Client: The target is the bacterial Stage V sulporulation protein G. What is its binding site like?

Consultant: It is mostly strands and loops, with hydrophobic side chains among many lysines and arginines. The structures and binding effects we discuss are a model's presumably reasonable guesses, not measurements.

Client: Here is the target: MKISEVRVKLVSNKDIRLKAFCSITIDNEFVVREIKVIEGTSGFFVAMPSRKMTDHCGKCGGKNHLRAKFCNNCGAKLKENRARKDIKGKMKLHADIAHPINGECRQRIQEKVTAAFNEEMDKSNQSGNKPVEIEKPNDDVPEVIT

And the starting 66-residue minibinder: GRMLTDDDLEKLLDYADSPYLVREIFEGMDPKRKGRVPVAEFIEVHEIVNPDDYEARRFLYALYNQ

Structure prediction before any mutation:
Amino acid sequence: MKISEVRVKLVSNKDIRLKAFCSITIDNEFVVREIKVIEGTSGFFVAMPSRKMTDHCGKCGGKNHLRAKFCNNCGAKLKENRARKDIKGKMKLHADIAHPINGECRQRIQEKVTAAFNEEMDKSNQSGNKPVEIEKPNDDVPEVIT
Amino acid sequence: GRMLTDDDLEKLLDYADSPYLVREIFEGMDPKRKGRVPVAEFIEVHEIVNPDDYEARRFLYALYNQ
Repeated sequence: MKISEVRVKLVSNKDIRLKAFCSITIDNEFVVREIKVIEGTSGFFVAMPSRKMTDHCGKCGGKNHLRAKFCNNCGAKLKENRARKDIKGKMKLHADIAHPINGECRQRIQEKVTAAFNEEMDKSNQSGNKPVEIEKPNDDVPEVIT
Repeated sequence: GRMLTDDDLEKLLDYADSPYLVREIFEGMDPKRKGRVPVAEFIEVHEIVNPDDYEARRFLYALYNQ
């Protein structure tokens, strides 16, 4: 598989480890969204998307997390243990949306997303919004296509 | 501070909603493969990637408070 495009949306709050939301396009045919760039202890890494599982309140139809004891919309008491259980009987409260199934694919995604993230960070510095860097004044001169 | 080790990770996987995401965080925070990650930092990232995984969070906080 070939990663044909990466889109990056930087997170403006510099005080948190979540640095960007990304999407990748595979072979110009398939998109995976809500990929995250996270600041780890010694660099950035990529986290694949997940979603909290929810259901609807029986009284008002409001959407609630499966651990909620009371509806966040109408206050009605919700049934306990509403989560579906996996094969081992453990309640499932989140679901993977997409992830690589081997290390080579995982590495390829991480390399491409990290590279695109760094490029987007460099563009942000040229606009003057980078909070922690002192960049050279001439970064805005050449329009180099790479 | 308290470290989350490879052994702790294997136990954590029994509590996690998504074993893949938990491993992804551990591996991402341990690129040199030392086999350990500071628990406080792991918790911080876990709250971003997989918030409201209550059982995993309880395990992590129990470990952190030792």

Does the binder's I48Y variant bind less or more avidly than the start?

Consultant: Far less avidly, by prediction. I48, in helix 3, rests against target R17 and L18. With tyrosine, the binder has no reliable placement, perhaps because the ring is too bulky there.

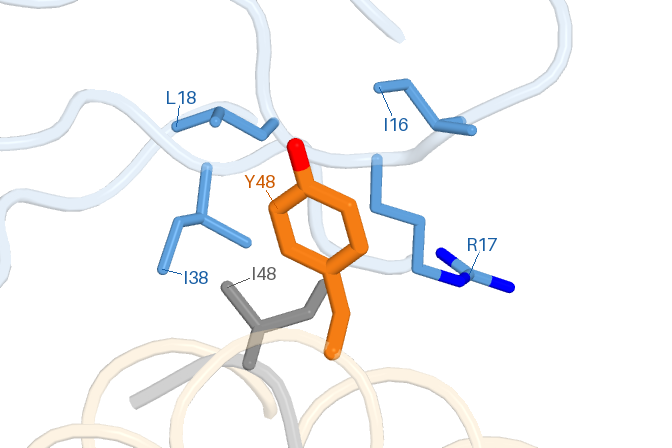
I48Y beside target I16, R17, L18 and I38, with the old side chain gray, the new orange and target residues blue. These views use one predicted model apiece and draw its polar contacts as dashes; a bond that most other predictions lack is treated as absent in the text.

Client: Is the A16Q variant worse at binding than the current lead, our starting design?

Consultant: Yes, it is predicted to be worse. Binder loop residue A16 only grazes target K90, and the variant's binding mode is uncertain. So faint a contact does not explain the loss.

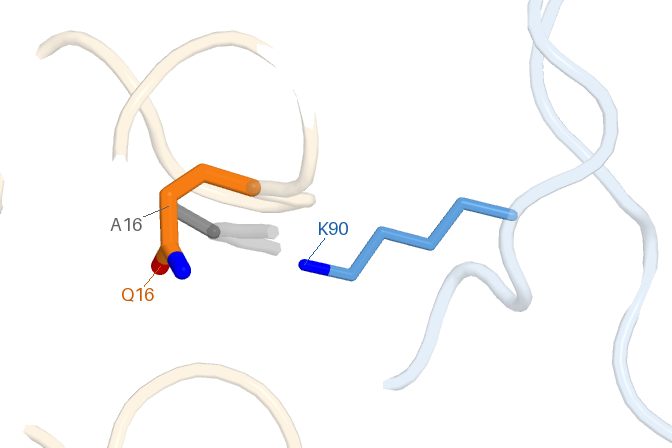
A16Q near target K90.

Client: Would the binder bind better or worse after G28V?

Consultant: Much worse, apparently, in the model. G28, in helix 2, lies just within reach of target F45 and R106. Valine leaves no convincing complex, suggesting there is little room for a side chain.

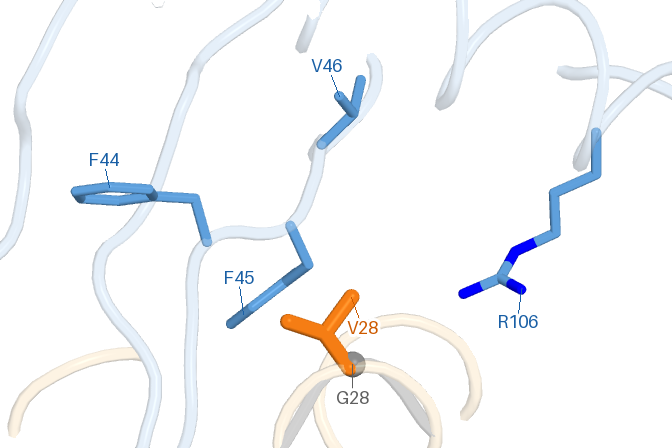
G28V overlaid on the earlier pose, with target F44, F45, V46 and R106.

Client: Will the target be bound less tightly after E24V and E41D?

Consultant: Yes, less tightly, as computed. In helix 2, E24 lies against target A47 and M48 and hydrogen-bonds to the M48 backbone. In helix 3, E41 forms a salt bridge with target R17. Valine cannot make that hydrogen bond and aspartate has less reach, but the variant's placement is unclear and either could be responsible.

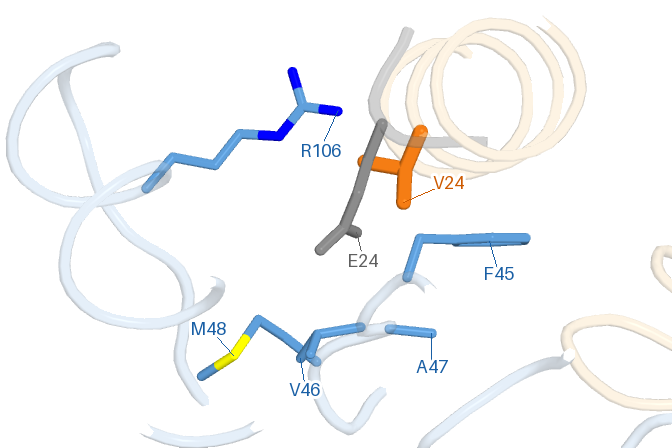
E24V among target F45, A47, M48 and R106.

Client: Is the E24R variant a stronger or weaker binder than the current lead?

Consultant: Far weaker, the prediction says, with no dependable pose. Arginine cannot accept a backbone hydrogen bond from target M48 as glutamate can, and target R106 may repel it.

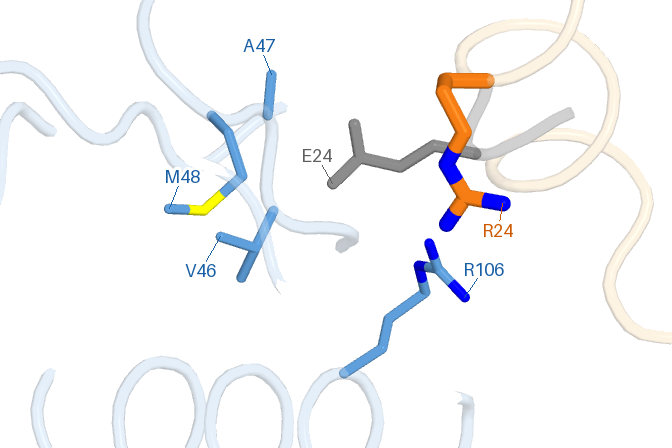
E24R beside target A47, M48 and R106.

Client: What would you expect from D17S together with I48K?

Consultant: Expect much weaker binding, likely. Binder loop residue D17 pairs with target K90, touches L93 and H94, and hydrogen-bonds to H94. Serine removes its charge, while I48K puts a positive charge near target R17. The variant cannot be placed reliably, and both mutations plausibly suit this basic surface poorly.

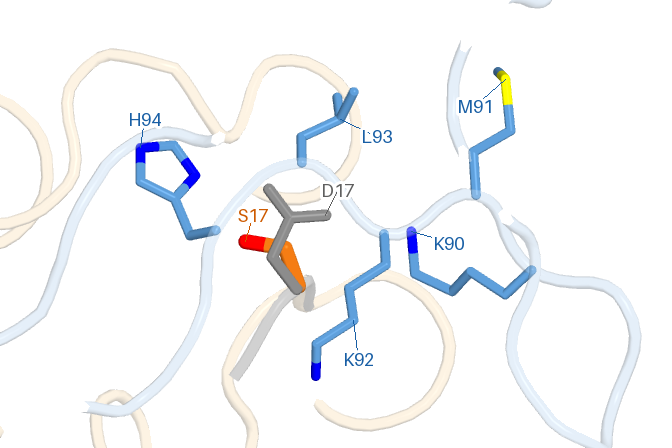
D17S overlaid on the earlier pose, with target K90, L93 and H94.

Client: Does a variant with M29L and E44W bind less or more avidly?

Consultant: Less avidly, in the model. M29, in helix 2, contacts target F45, and E44, in helix 3, forms a salt bridge with target R17. Tryptophan cannot keep that bridge, but the new contacts are uncertain and this step does not separate the mutations.

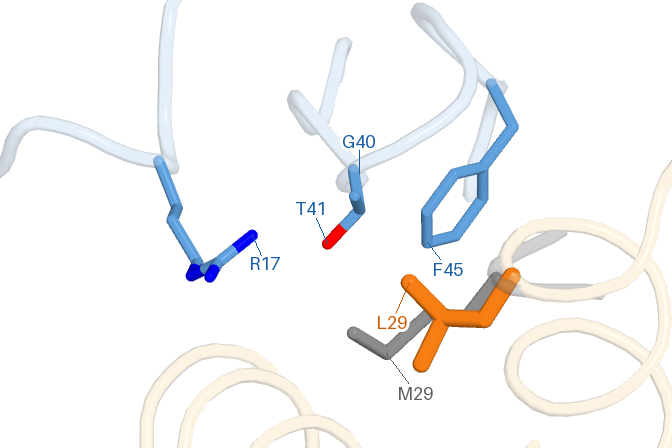
M29L near target R17, G40, T41 and F45.

Client: Is the variant carrying Y20F and M29H worse at binding?

Consultant: Yes, far worse by prediction, with no settled binding mode. Y20, in helix 2, lies against target M48, H99 and P100. Phenylalanine drops its hydroxyl, while histidine offers target F45 a more polar partner. Either may matter, and the start remains the current lead.

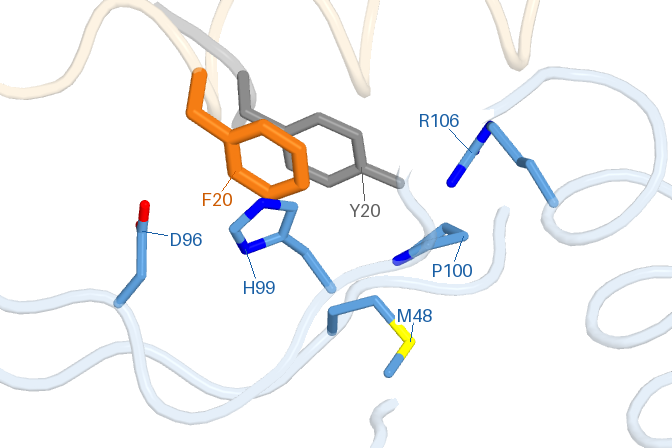
Y20F beside target M48, H99 and P100.

Client: Would it bind better or worse after D14E and S18N?

Consultant: Better, as modelled, so both carry forward. In helix 1, D14 only brushes target K90, whereas E14 hydrogen-bonds to it through the binder's backbone. In the loop, S18 bonds to target D96, whereas N18 bonds to target S50 and leans on H94. Nearby, binder A16 gains a backbone bond to target K90, and binder D17 gains a salt bridge to target R67 while losing some contact with H94. The loop may sit better overall, though neither mutation can take sole credit.

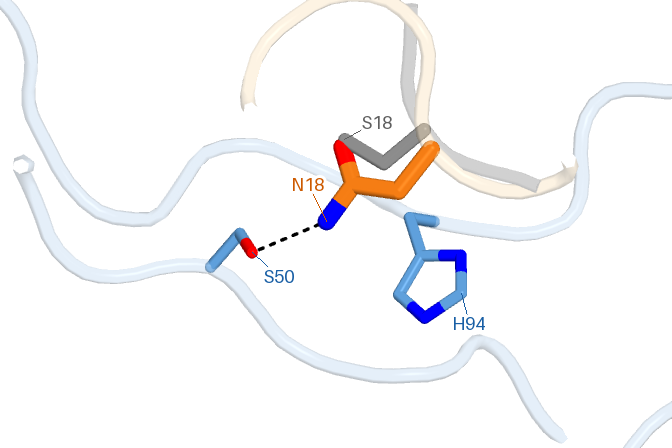
S18N with target S50 and H94, the earlier binder overlaid on the variant's pose.

Client: Will the target be bound less tightly after E24A?

Consultant: Yes, far less tightly, by prediction. In the current lead, E24 has a salt bridge to target R106 as well as its bond to the target's M48 backbone. Alanine can supply neither, which may be why no credible complex emerges.

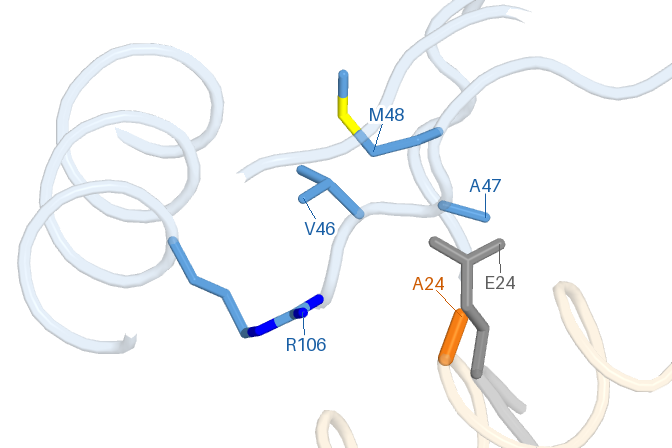
E24A beside target A47, M48 and R106.

Client: Is the G28S variant stronger or weaker than the current lead?

Consultant: Much weaker, as computed. Glycine just skims target F45, and with serine the pose becomes unreliable. Even a small side chain seems to obstruct the approach of helix 2.

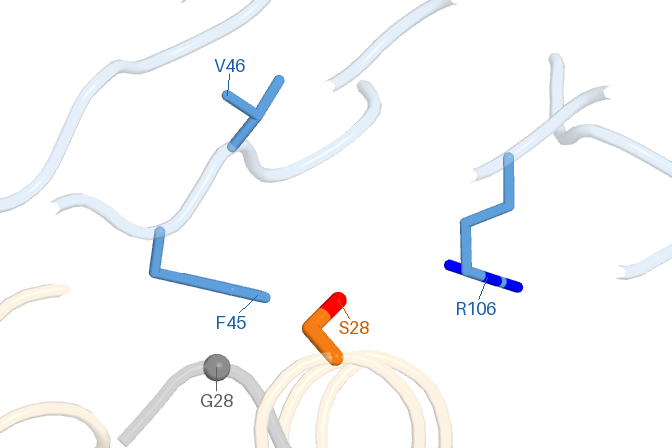
G28S near target F45, V46 and R106.

Client: What would you expect if N18D were applied?

Consultant: Expect roughly unchanged binding. Aspartate keeps the hydrogen bond to target S50 and the contact with H94. It sits near the like-charged target D96, apparently at little net cost. N18 stays.

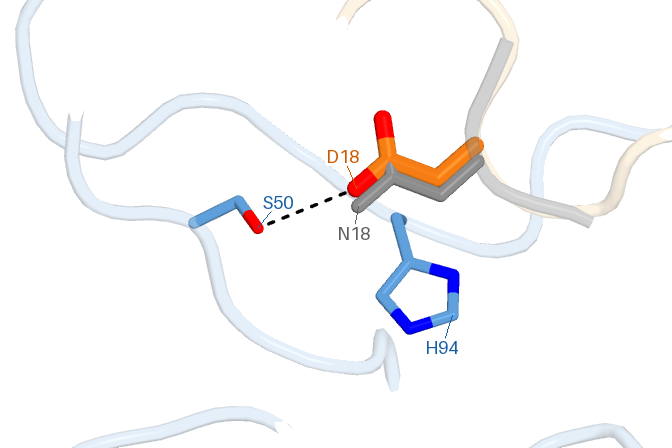
N18D with target S50 and H94.

Client: Does M29L alone make it bind less or more avidly?

Consultant: More avidly, the model suggests, and it joins the current lead. Methionine touches target G40 and F45, while leucine keeps only F45. Binder P31 now meets target S42, and binder E41 bonds to the target's T41 backbone. The shorter hydrophobic side chain may let that target loop settle closer. This points to E44W as the problem in the earlier pair, although the background differs.

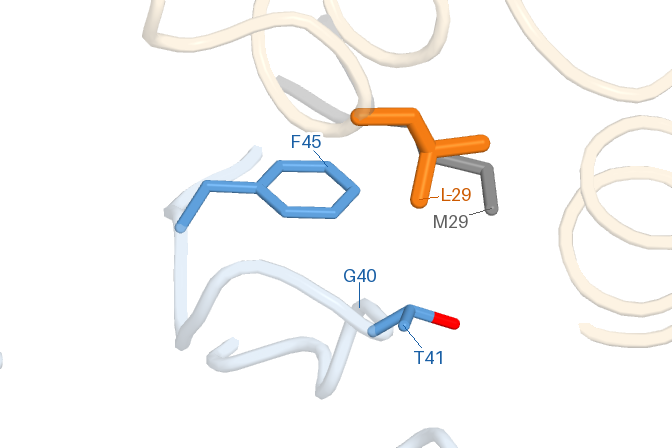
M29L beside target G40, T41 and F45.

Client: Is the I48D variant worse at binding than the current lead?

Consultant: No, it is predicted to be far better, and it is kept. Isoleucine lies against target I16, R17 and L18. Aspartate retains the I16 contact and hydrogen-bonds to the R17 backbone, while binder Y20 shifts toward target H94, A95 and D96. A short, acidic hydrogen-bond acceptor seems to suit this basic loop, consistent with the losses for the tyrosine and lysine variants.

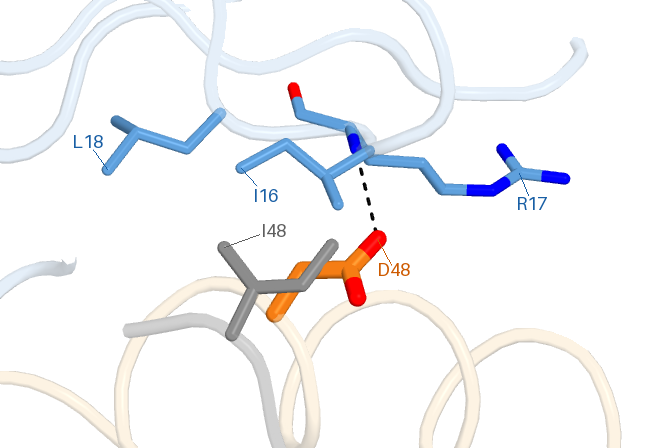
I48D against target I16, R17 and L18.

Client: Would it bind better or worse after G28W?

Consultant: Far worse, apparently, by prediction. Glycine's glancing contact with target F45 gives way to a complex with no trustworthy arrangement. As with valine and serine, crowding is the likely cause.

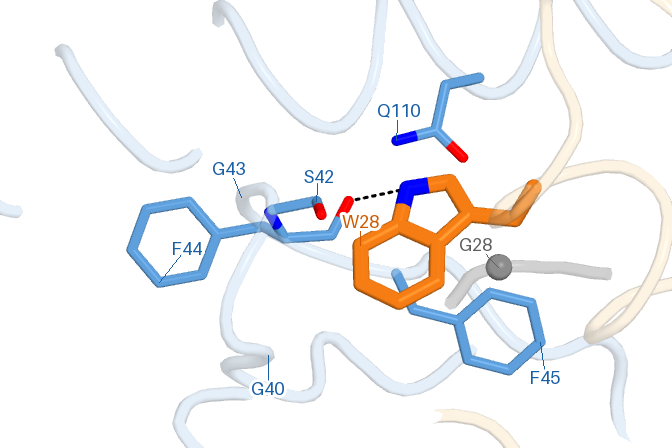
G28W among target G40, S42, F44, F45 and Q110.

Client: Will the target be bound less tightly after E14D?

Consultant: No, about equally tightly, as modelled, so E14 stays. By now it hardly reaches target K90, and aspartate forms a salt bridge with target K88 without clear benefit. This hints that S18N matters more in their shared step.

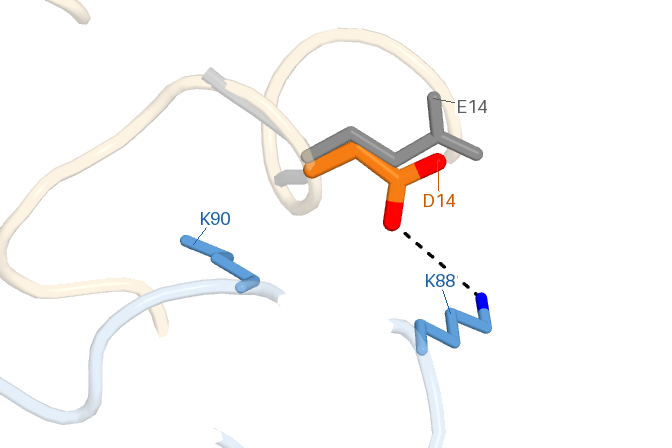
E14D near target K88 and K90.

Client: Is a variant with N18L and E55Q a stronger or weaker binder?

Consultant: Far weaker, by prediction. Leucine touches target R51, K52 and H94 and makes a backbone bond to H94, but loses the bond to S50. Binder L13 and A16 also lose their backbone bonds to target K90. Position 55, in helix 4, scarcely meets target R67 either way. The loop rearrangement looks responsible, though losing the charge of E55 could contribute.

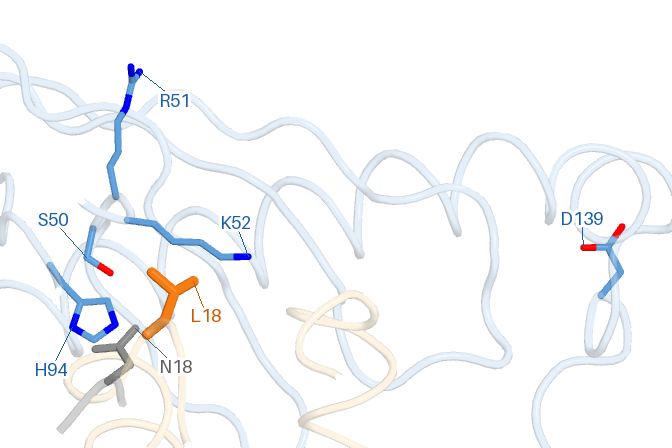
N18L among target S50, R51, K52 and H94.

Client: What would you expect from Y20K?

Consultant: Expect about the same binding. Tyrosine lies across target S50, H94, A95 and D96 and hydrogen-bonds to K92. Lysine instead forms a salt bridge with target D96 and bonds to the backbones of P49 and A98. The exchange appears even, and Y20 stays.

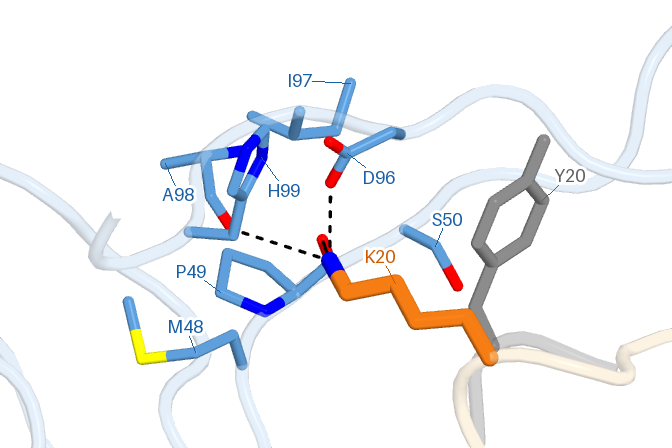
Y20K beside target P49, S50, D96 and A98.

Client: Does a variant with Y15F and L29R bind less or more avidly?

Consultant: Far less avidly, as computed. Position 15, in helix 1, only grazes target K90 either way, and arginine, like leucine, contacts target F45. However, binder E41 loses its salt bridge to target R17, and binder D17 its backbone bond to target H94, despite some gains elsewhere. A positive charge may be unwelcome at position 29, but it is not tested alone.

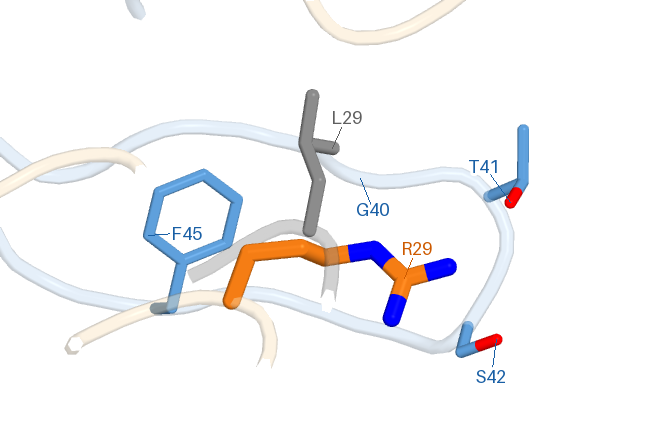
L29R near target G40, T41, S42 and F45.

Client: Which design comes out best overall?

Consultant: The one carrying D14E, S18N, M29L and I48D. It is predicted to bind far better than the start, with a confidently modelled interface: GRMLTDDDLEKLLEYADNPYLVREIFEGLDPKRKGRVPVAEFIEVHEDVNPDDYEARRFLYALYNQ

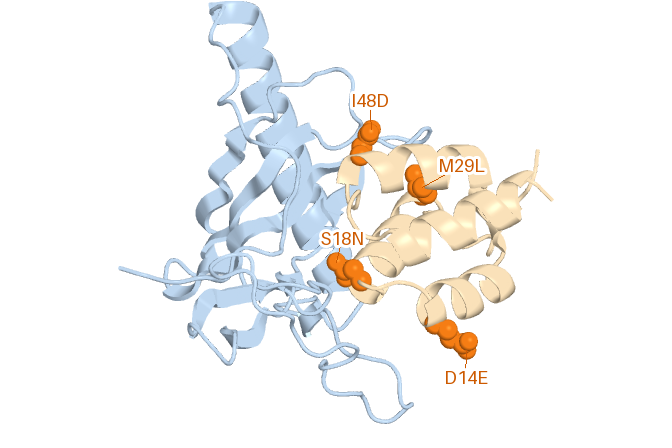
The final complex, with the target pale blue, the binder pale orange and side chains that differ from the start as orange spheres.

Client: What does this target want from a binder?

Consultant: The predictions favor acidic side chains around a small hydrophobic contact. The largest gain comes from binder D48, which bonds to the target's R17 backbone. Binder E24 engages the target's M48 backbone and R106, and every variant replacing it fares worse. Binder E41 and E44 pair with target R17, binder D17 with target R67, and binder D52 with target K52, though none is tested alone.

They also favor leucine at binder position 29 against target F45, glycine at 28, and a small hydrogen-bonding asparagine or aspartate at 18 facing target S50. Position 14 accepts either acid, and position 20 tyrosine or lysine. They argue against adding a side chain at 28 or a bulky ring at 48, and against positive charge at 24 or, less certainly, at 29 and 48.